Interviewer: The target is a C-type lectin domain-containing protein from Branchiopoda: MIRQLLLVVLAVTLVTGRPDKLDAELKAAMEAKAFMEAKAAMEAKAAMETKAAMEAKAAMGKSNDQVSGKGGSDVNDGGRLLSLPEADACAQRPKHWERNGHWYFLSTNVSSYADIKSDWLDARNLCRKHCMDAISIETVEENDMVLDILEKQKLPYIWTSGRLCNFKGCDREDLQPVLINGWFWSGSGVKLAKTNETPAGWGYQPWSATGHFKRAQPDNAEFEINETKESCLGVLNNVYKDGIKWHDIGCYHTKAVICEDSPPLLQYITATNPNIKL

The starting minibinder is: MTRSELIEAAQELLEGLEFRRAKGFDEDDDEDGFSPKEEISKLAEAAEANGEDKNSLASQLILFLAIVYGKK

Predicted structure:
């Protein structure tokens, strides 16, 4: 089983396997460090204070999450935060597969996570702790790896980083209609191809042709049932008897996750922990 | 700004940057001359004005934004 790491985030990851490009991006990011003077000193106390503040904020957000039927599947409607990575967790991250310089792990194959199923935001944060994010499936080869994992592991579904642009700033005319033009990978920062067209070079449509209402995905189907928006991208294993395919899903549903190395999070940890081995 | 307001503002900027900087959105996104560097700088100035500790969550979120999104 040869897993290949593939293209990643924009400027660095368009040039797969080129460490000099990654180093150049790190230098460019360090120019912005004029905002942050004592960068190295922050590592001493940051983890404790960050964890305490995030736990307090998450507790308040958890209370708000109980009122989820309020006209949307907004990922952040409960006040939960995208977490910062933890240096030790990044250095010790699980490494199950590798493609094009990126490591991947499956949450169910990590003993401390094996019984954890998370909604979309919590799944992202599980990955983000380790300098990763929920997988961004940008090539057919990466999708084939996901299909193989789900089939061999007999997993019913997993979360990805795919998200519909349905928050403040997403009413731009170039995104309309948003169900077709408004999907992006939150992990890699790459826009998806139009959902009603086969992605260029793939040779097949990854979006399912069917679903609860027997319509091509994404179709925001749950909104018609209980007014919950389907704004998160999951991969379902033959749930609708059409193979392993992509669906828009209410973000509150709980699933396992495949995590993929996140260059931005690795960059941040490297910049704030210069002796770390990742 | 309060610490809580700074954290919330930094999170809103992070979410907006994730979609604004996604490849394929930015080629026609020229509204109002949006500048990630300027927005991050405003948050950093507010954090300094508040006397935020460099190790606080607010300061770390702003540092993250600067490292990841603050490039030209």

All structures and binding changes here are computed predictions, not measurements.

What happens with Q60Y and A66L?

Designer: The modelled interface deteriorates sharply. In binder helix 3, Gln60 only grazes target Leu84 and Tyr268, and Ala66 has no lasting contact. The variant cannot be placed reliably, so the cause is unclear. The parent sequence, meaning the best design so far, stays unchanged.

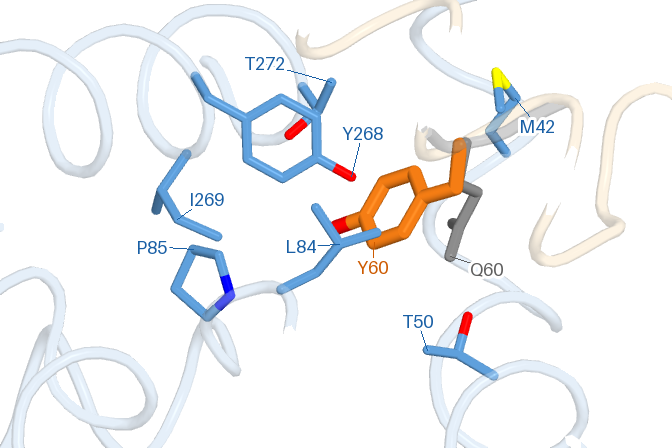
Q60Y overlaid on the parent pose near target Leu84 and Tyr268, with the old side chain gray, the new orange and target residues blue. Only one of the repeated predictions is pictured each time, with dashes for its possible hydrogen bonds; only those that persist from model to model count as bonds in the text.

Interviewer: What about E15M and K54L?

Designer: They are predicted to diminish binding greatly. Glu15, in binder helix 1, just brushes target Asn76, while loop residue Lys54 has no steady partner. No dependable pose emerges, and those sparse contacts don't explain why.

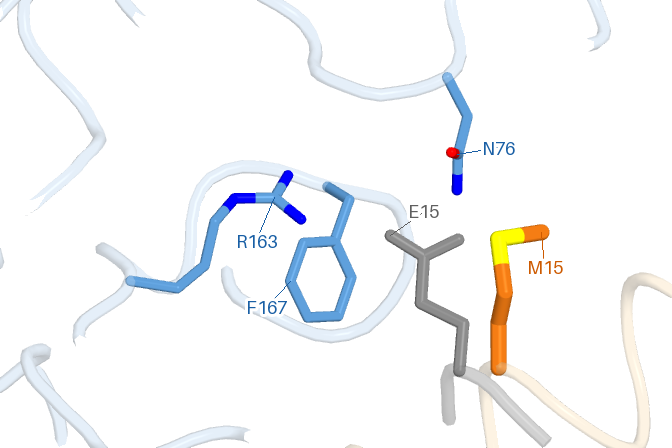
E15M overlaid near target Asn76, Arg163 and Phe167.

Interviewer: And A22E with Q60I?

Designer: These swaps are expected to reduce affinity severely, again leaving the pose uncertain. Ala22, in binder helix 1, rests against target Phe184 and Gly189. A larger, charged side chain may suit that spot poorly, though Ile60 could also be responsible.

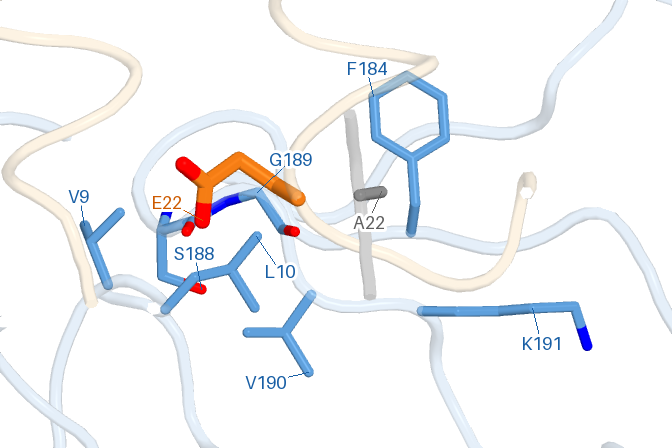
A22E overlaid near target Phe184, Gly189 and Lys191.

Interviewer: How do E15F and A44L fare?

Designer: Predicted binding is essentially unchanged, so neither is kept. Binder Phe15 reaches target Val75, Asn76 and Leu82, but the pose shifts and binder Phe19 leaves target Gly169. Position 44, in helix 2, stays off the interface.

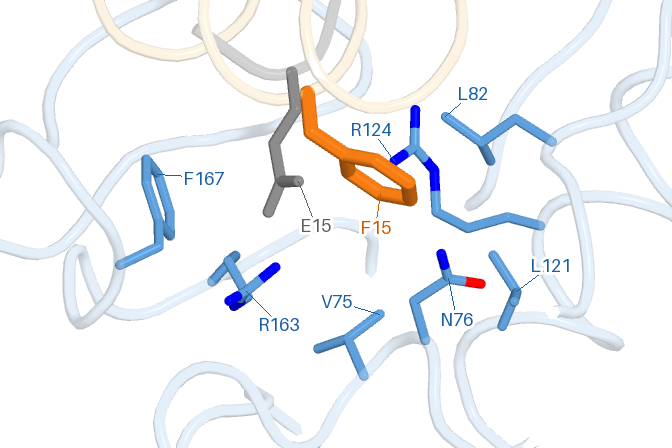
E15F beside target Val75, Asn76 and Leu82.

Interviewer: What comes of E18A and G24F?

Designer: The modelled interface deteriorates. Binder helix 1 loses the salt bridge from Glu18 to target Arg124. The new Phe24 covers target Cys165, Leu175, Phe184 and Lys191, but binder Phe25 gives up Leu175 and Phe184. Trading one ring for another may not repay the lost charge pair.

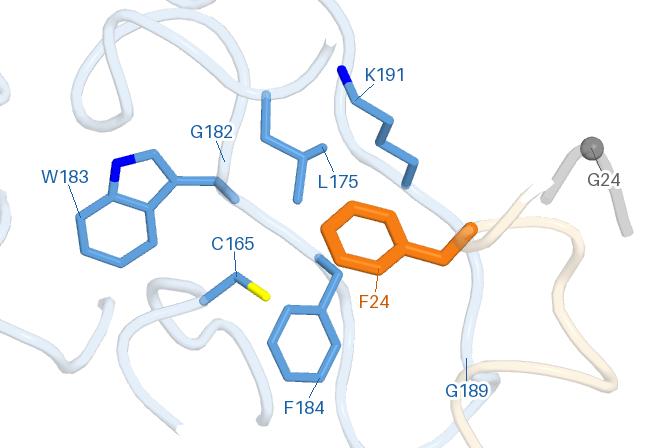
G24F near target Leu175 and Phe184, with the old binder overlaid on the new pose.

Interviewer: What about R21E and K23Y?

Designer: They are predicted to boost binding, and both enter the parent sequence. In helix 1, Lys23 offered backbone hydrogen bonds to target Gly189 and Lys191. As the pose shifts, Tyr23 takes over target Leu175, Phe184 and Lys191 from binder Phe25 and hydrogen-bonds to the backbone of target Gly182 and Trp183. A ring with a polar tip plausibly suits this mixed surface, but binder Glu21 also settles against target Gly189, so the credit cannot be assigned.

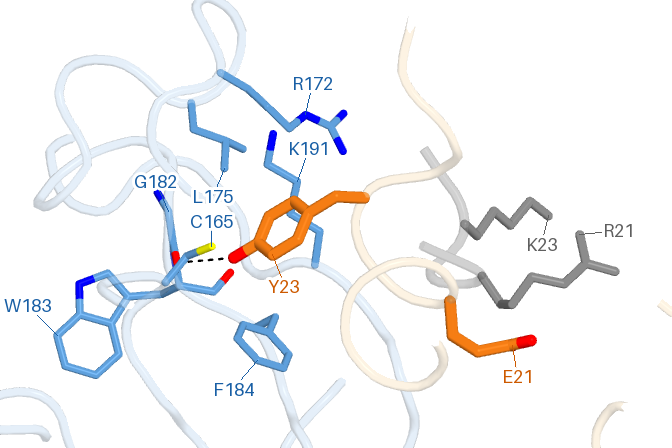
K23Y and R21E near target Gly182, Trp183 and Phe184, with the old binder overlaid on the new pose.

Interviewer: Where do G16Y and L61Y lead?

Designer: This step is expected to enhance affinity, and both swaps carry forward. In helix 3, Tyr61 keeps leucine's contact with target Leu84, adds Leu81 and hydrogen-bonds to Leu82's backbone. That may outweigh a lost hydrogen bond between binder Gln60 and target Tyr268. Tyr16 has no steady contact, though replacing glycine could stabilize helix 1.

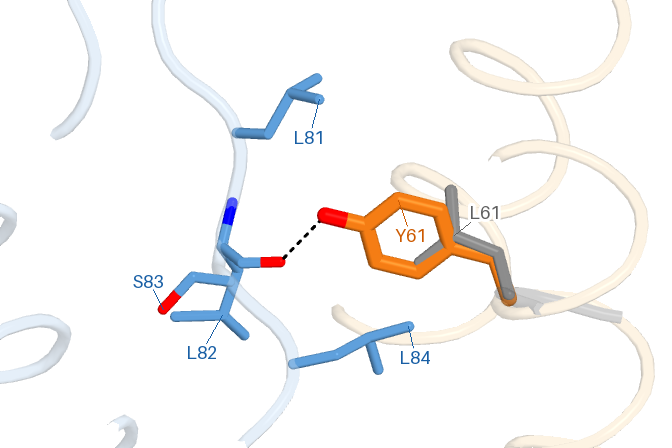
L61Y beside target Leu81, Leu82 and Leu84.

Interviewer: And I7K with Y61I?

Designer: The modelled interface deteriorates greatly. Lys7, in helix 1, loses isoleucine's contact with target Leu81, while Ile61 retains only target Leu84, and the pose shifts. Uncovering this leucine-rich loop at two points probably contributes.

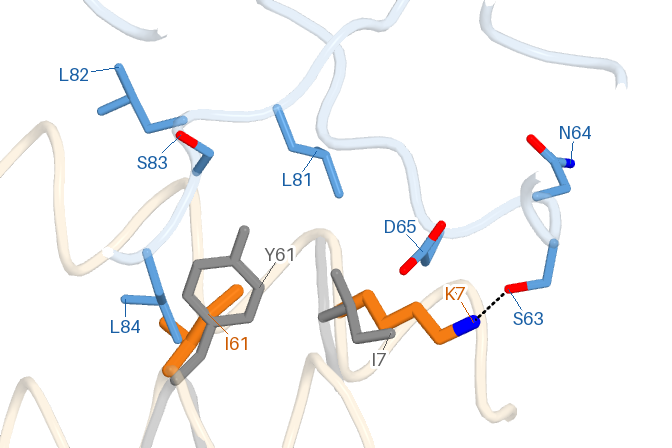
Y61I and I7K near target Leu81, Leu82 and Leu84.

Interviewer: What do E12A and A22E do?

Designer: They are predicted to diminish binding steeply. Position 12, in helix 1, has no steady contact either way. Glu22 keeps alanine's contacts and adds a hydrogen bond to target Lys191's backbone, but the binder shifts, parting Glu21 from target Gly189 and Tyr23 from target Asn181. Both steps containing A22E fare badly, which casts suspicion on it without isolating it.

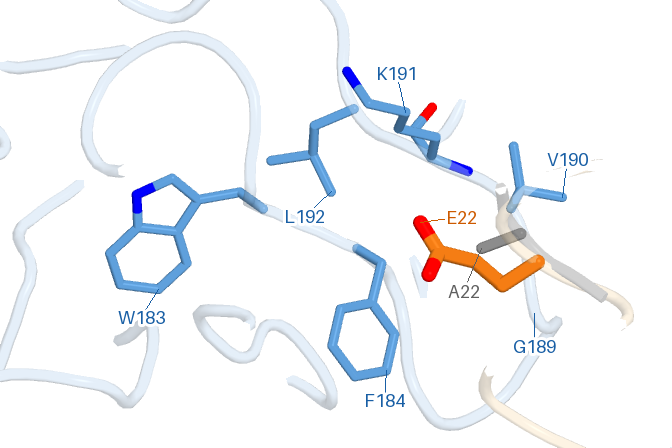
A22E beside target Phe184, Val190 and Lys191.

Interviewer: How about Y23V and Q60F?

Designer: They are expected to reduce affinity sharply. Binder Val23 merely skims target Arg172, lacking tyrosine's reach and hydroxyl. Phe60 meets target Leu84, apparently too little compensation for the lost packing and hydrogen bonds.

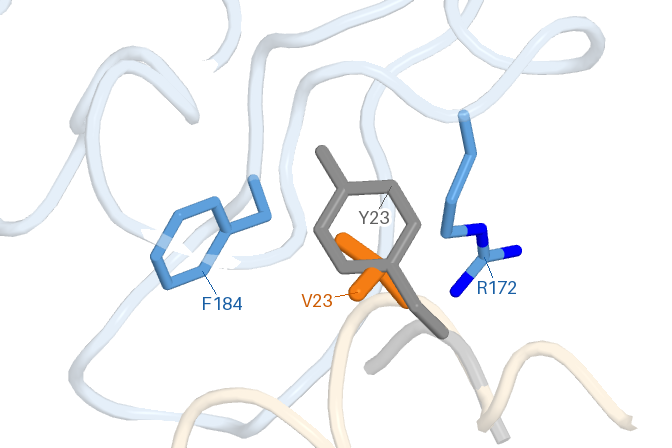
Y23V near target Arg172 and Phe184, with the old binder overlaid on the new pose.

Interviewer: What follows from E21K and A22Q?

Designer: The modelled interface improves, and both join the parent sequence. Lys21 only brushes target Ser188 and Gly189, while Gln22 lies against target Lys191 in place of alanine's partners. Binder Tyr23 leaves target Leu175 and Lys191 to hydrogen-bond with Arg172 and Asp174, and binder Tyr16 reaches target Gly169. The benefit may come from this rearrangement of neighbours.

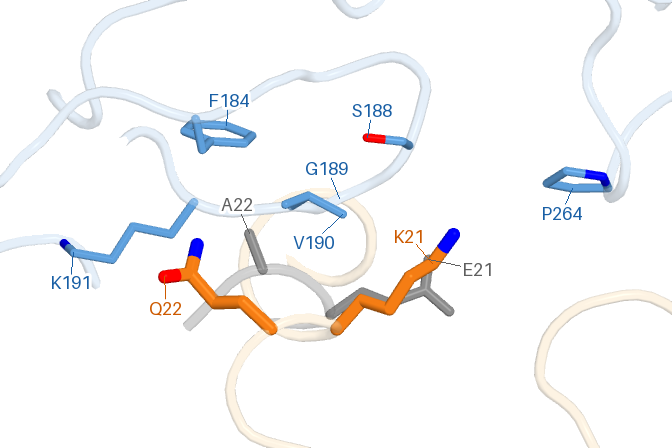
A22Q and E21K near target Ser188, Gly189 and Lys191.

Interviewer: And Y16E with K21V?

Designer: The pair is predicted to diminish binding. Neither new residue holds a contact, so the packing on target Gly169 goes. The shifted pose also breaks a salt bridge between binder Glu15 and target Arg163, suggesting that peripheral swaps can disturb contacts elsewhere.

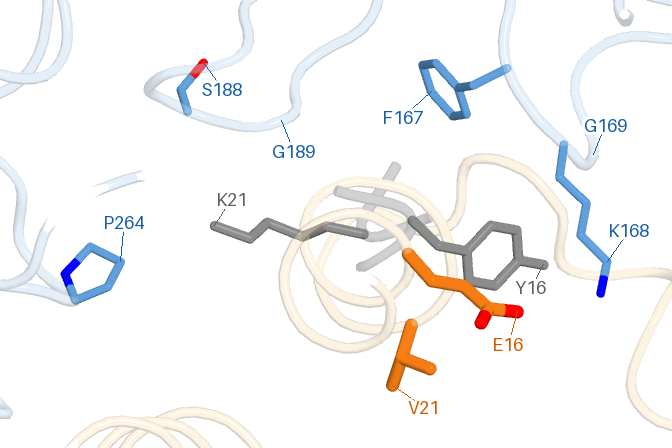
Y16E and K21V near target Gly169, Ser188 and Gly189.

Interviewer: What happens with F19M and Y23W?

Designer: The modelled interface deteriorates severely. Phe19, in binder helix 1, nestles among target Cys165, Phe167, Arg172, Leu175 and Phe184, whereas methionine touches only Phe167 and Gly169. Binder Trp23 takes up much of that patch but loses tyrosine's hydrogen bonds. Either loss could matter.

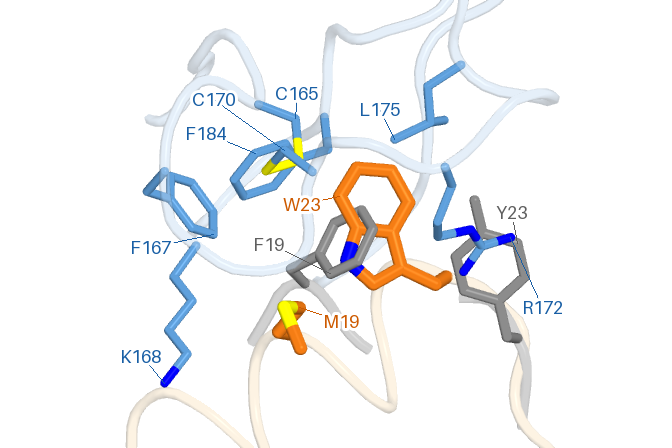
Y23W and F19M near target Phe167, Arg172 and Phe184.

Interviewer: How do Q11Y and F19L turn out?

Designer: They are expected to reduce affinity greatly. Tyr11, in helix 1, preserves glutamine's contacts with target Leu81 and Leu82, but Leu19 keeps only target Phe167. The binder shifts, and its Ile7 and Leu14 lose their packing. The missing ring at 19 is the likelier cause, though it is never changed alone.

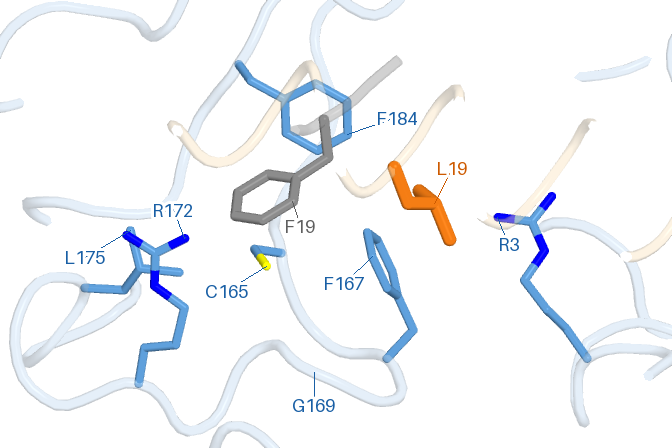
F19L near target Cys165, Phe167 and Phe184.

Interviewer: What about F64M and V68F?

Designer: They are predicted to diminish binding drastically, leaving no trustworthy pose. In binder helix 3, Phe64 sits against target Leu84, Leu265 and Tyr268, and Val68 against target Pro264. Both replacements are hydrophobic, so shape probably matters here too.

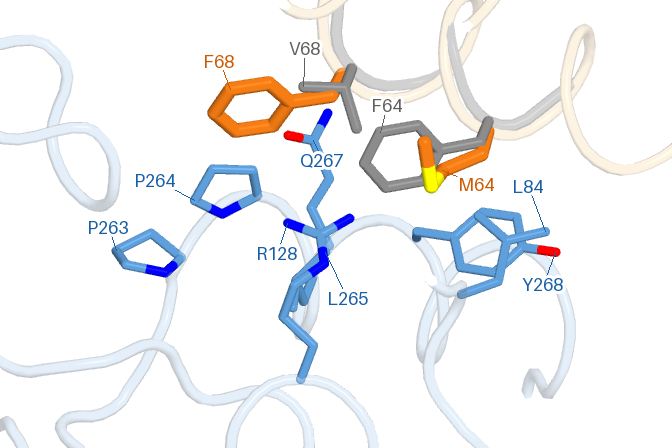
F64M and V68F overlaid near target Pro264, Leu265 and Tyr268.

Interviewer: And S59Y with I67V?

Designer: Expected affinity stays about level, so the parent sequence stands. In helix 3, Val67 retains isoleucine's packing against target Gln267, Tyr268 and Ala271 and its backbone hydrogen bond to Gln267, despite a shifted pose. Position 59 engages nothing steadily, before or after.

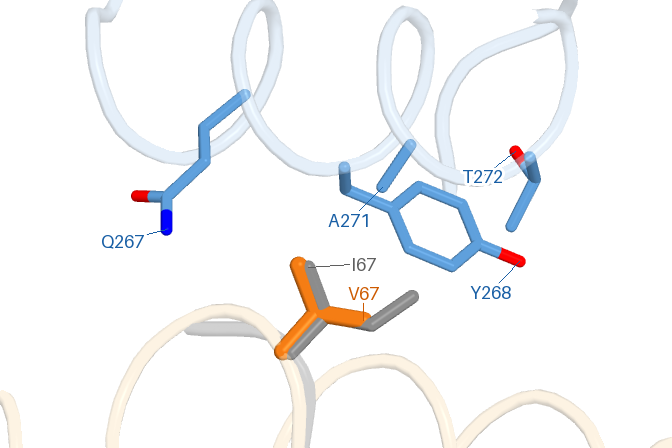
I67V beside target Gln267, Tyr268 and Ala271.

Interviewer: What do Y61L and V68K bring?

Designer: The modelled interface deteriorates sharply, with no reliable placement. The binder loses the tyrosine that bonded to target Leu82, and a charge replaces the valine against target Pro264. Earlier designs held a pose with Leu61, so Lys68 is the stronger suspect.

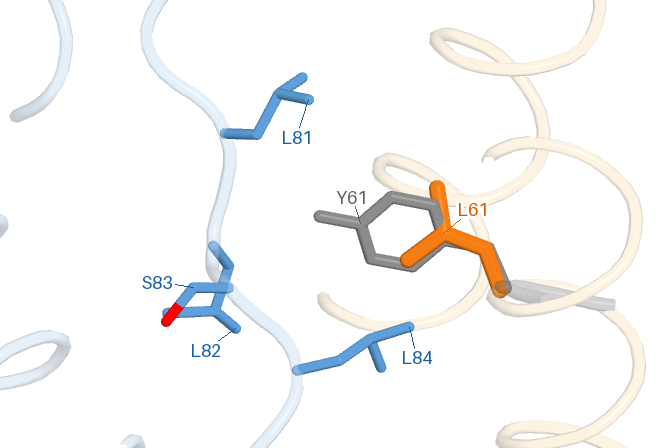
Y61L overlaid near target Leu81, Leu82 and Leu84.

Interviewer: Which design is best overall?

Designer: The one carrying G16Y, R21K, A22Q, K23Y and L61Y. Its interface is modelled with confidence, and it is predicted to bind far better than the start: MTRSELIEAAQELLEYLEFRKQYGFDEDDDEDGFSPKEEISKLAEAAEANGEDKNSLASQYILFLAIVYGKK

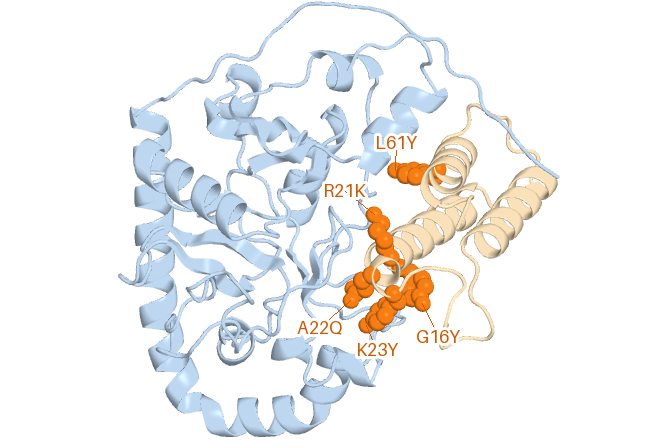
The final complex, with the target pale blue, the binder pale orange and changed side chains as orange spheres.

Interviewer: What does this target want from a binder?

Designer: The predictions favor two helices combining aromatic packing with polar contacts. On helix 1, they favor Phe19 against the target patch around Phe167 and Phe184, Tyr23 bonding to target Arg172 and Asp174, and glutamates at 15 and 18 pairing with target Arg163 and Arg124. Tyr16 and a neutral Gln22 add contacts nearby. Binder Ile7, Gln11, Leu14 and Tyr61 cover the target's Leu81 to Leu84 loop, with the glutamine and tyrosine bonding to its backbone. On helix 3, they favor aromatic Phe64, isoleucine or valine at 67, and a small hydrophobic residue at 68, facing the target helix around Tyr268.

Because swaps come in pairs, individual effects remain inferences, but the predictions argue against losing the rings at 19, 23, 61 or 64, placing glutamate at 22, or adding bulk or charge at 68. Every step replacing Gln60 also fares badly, though its contacts don't show why.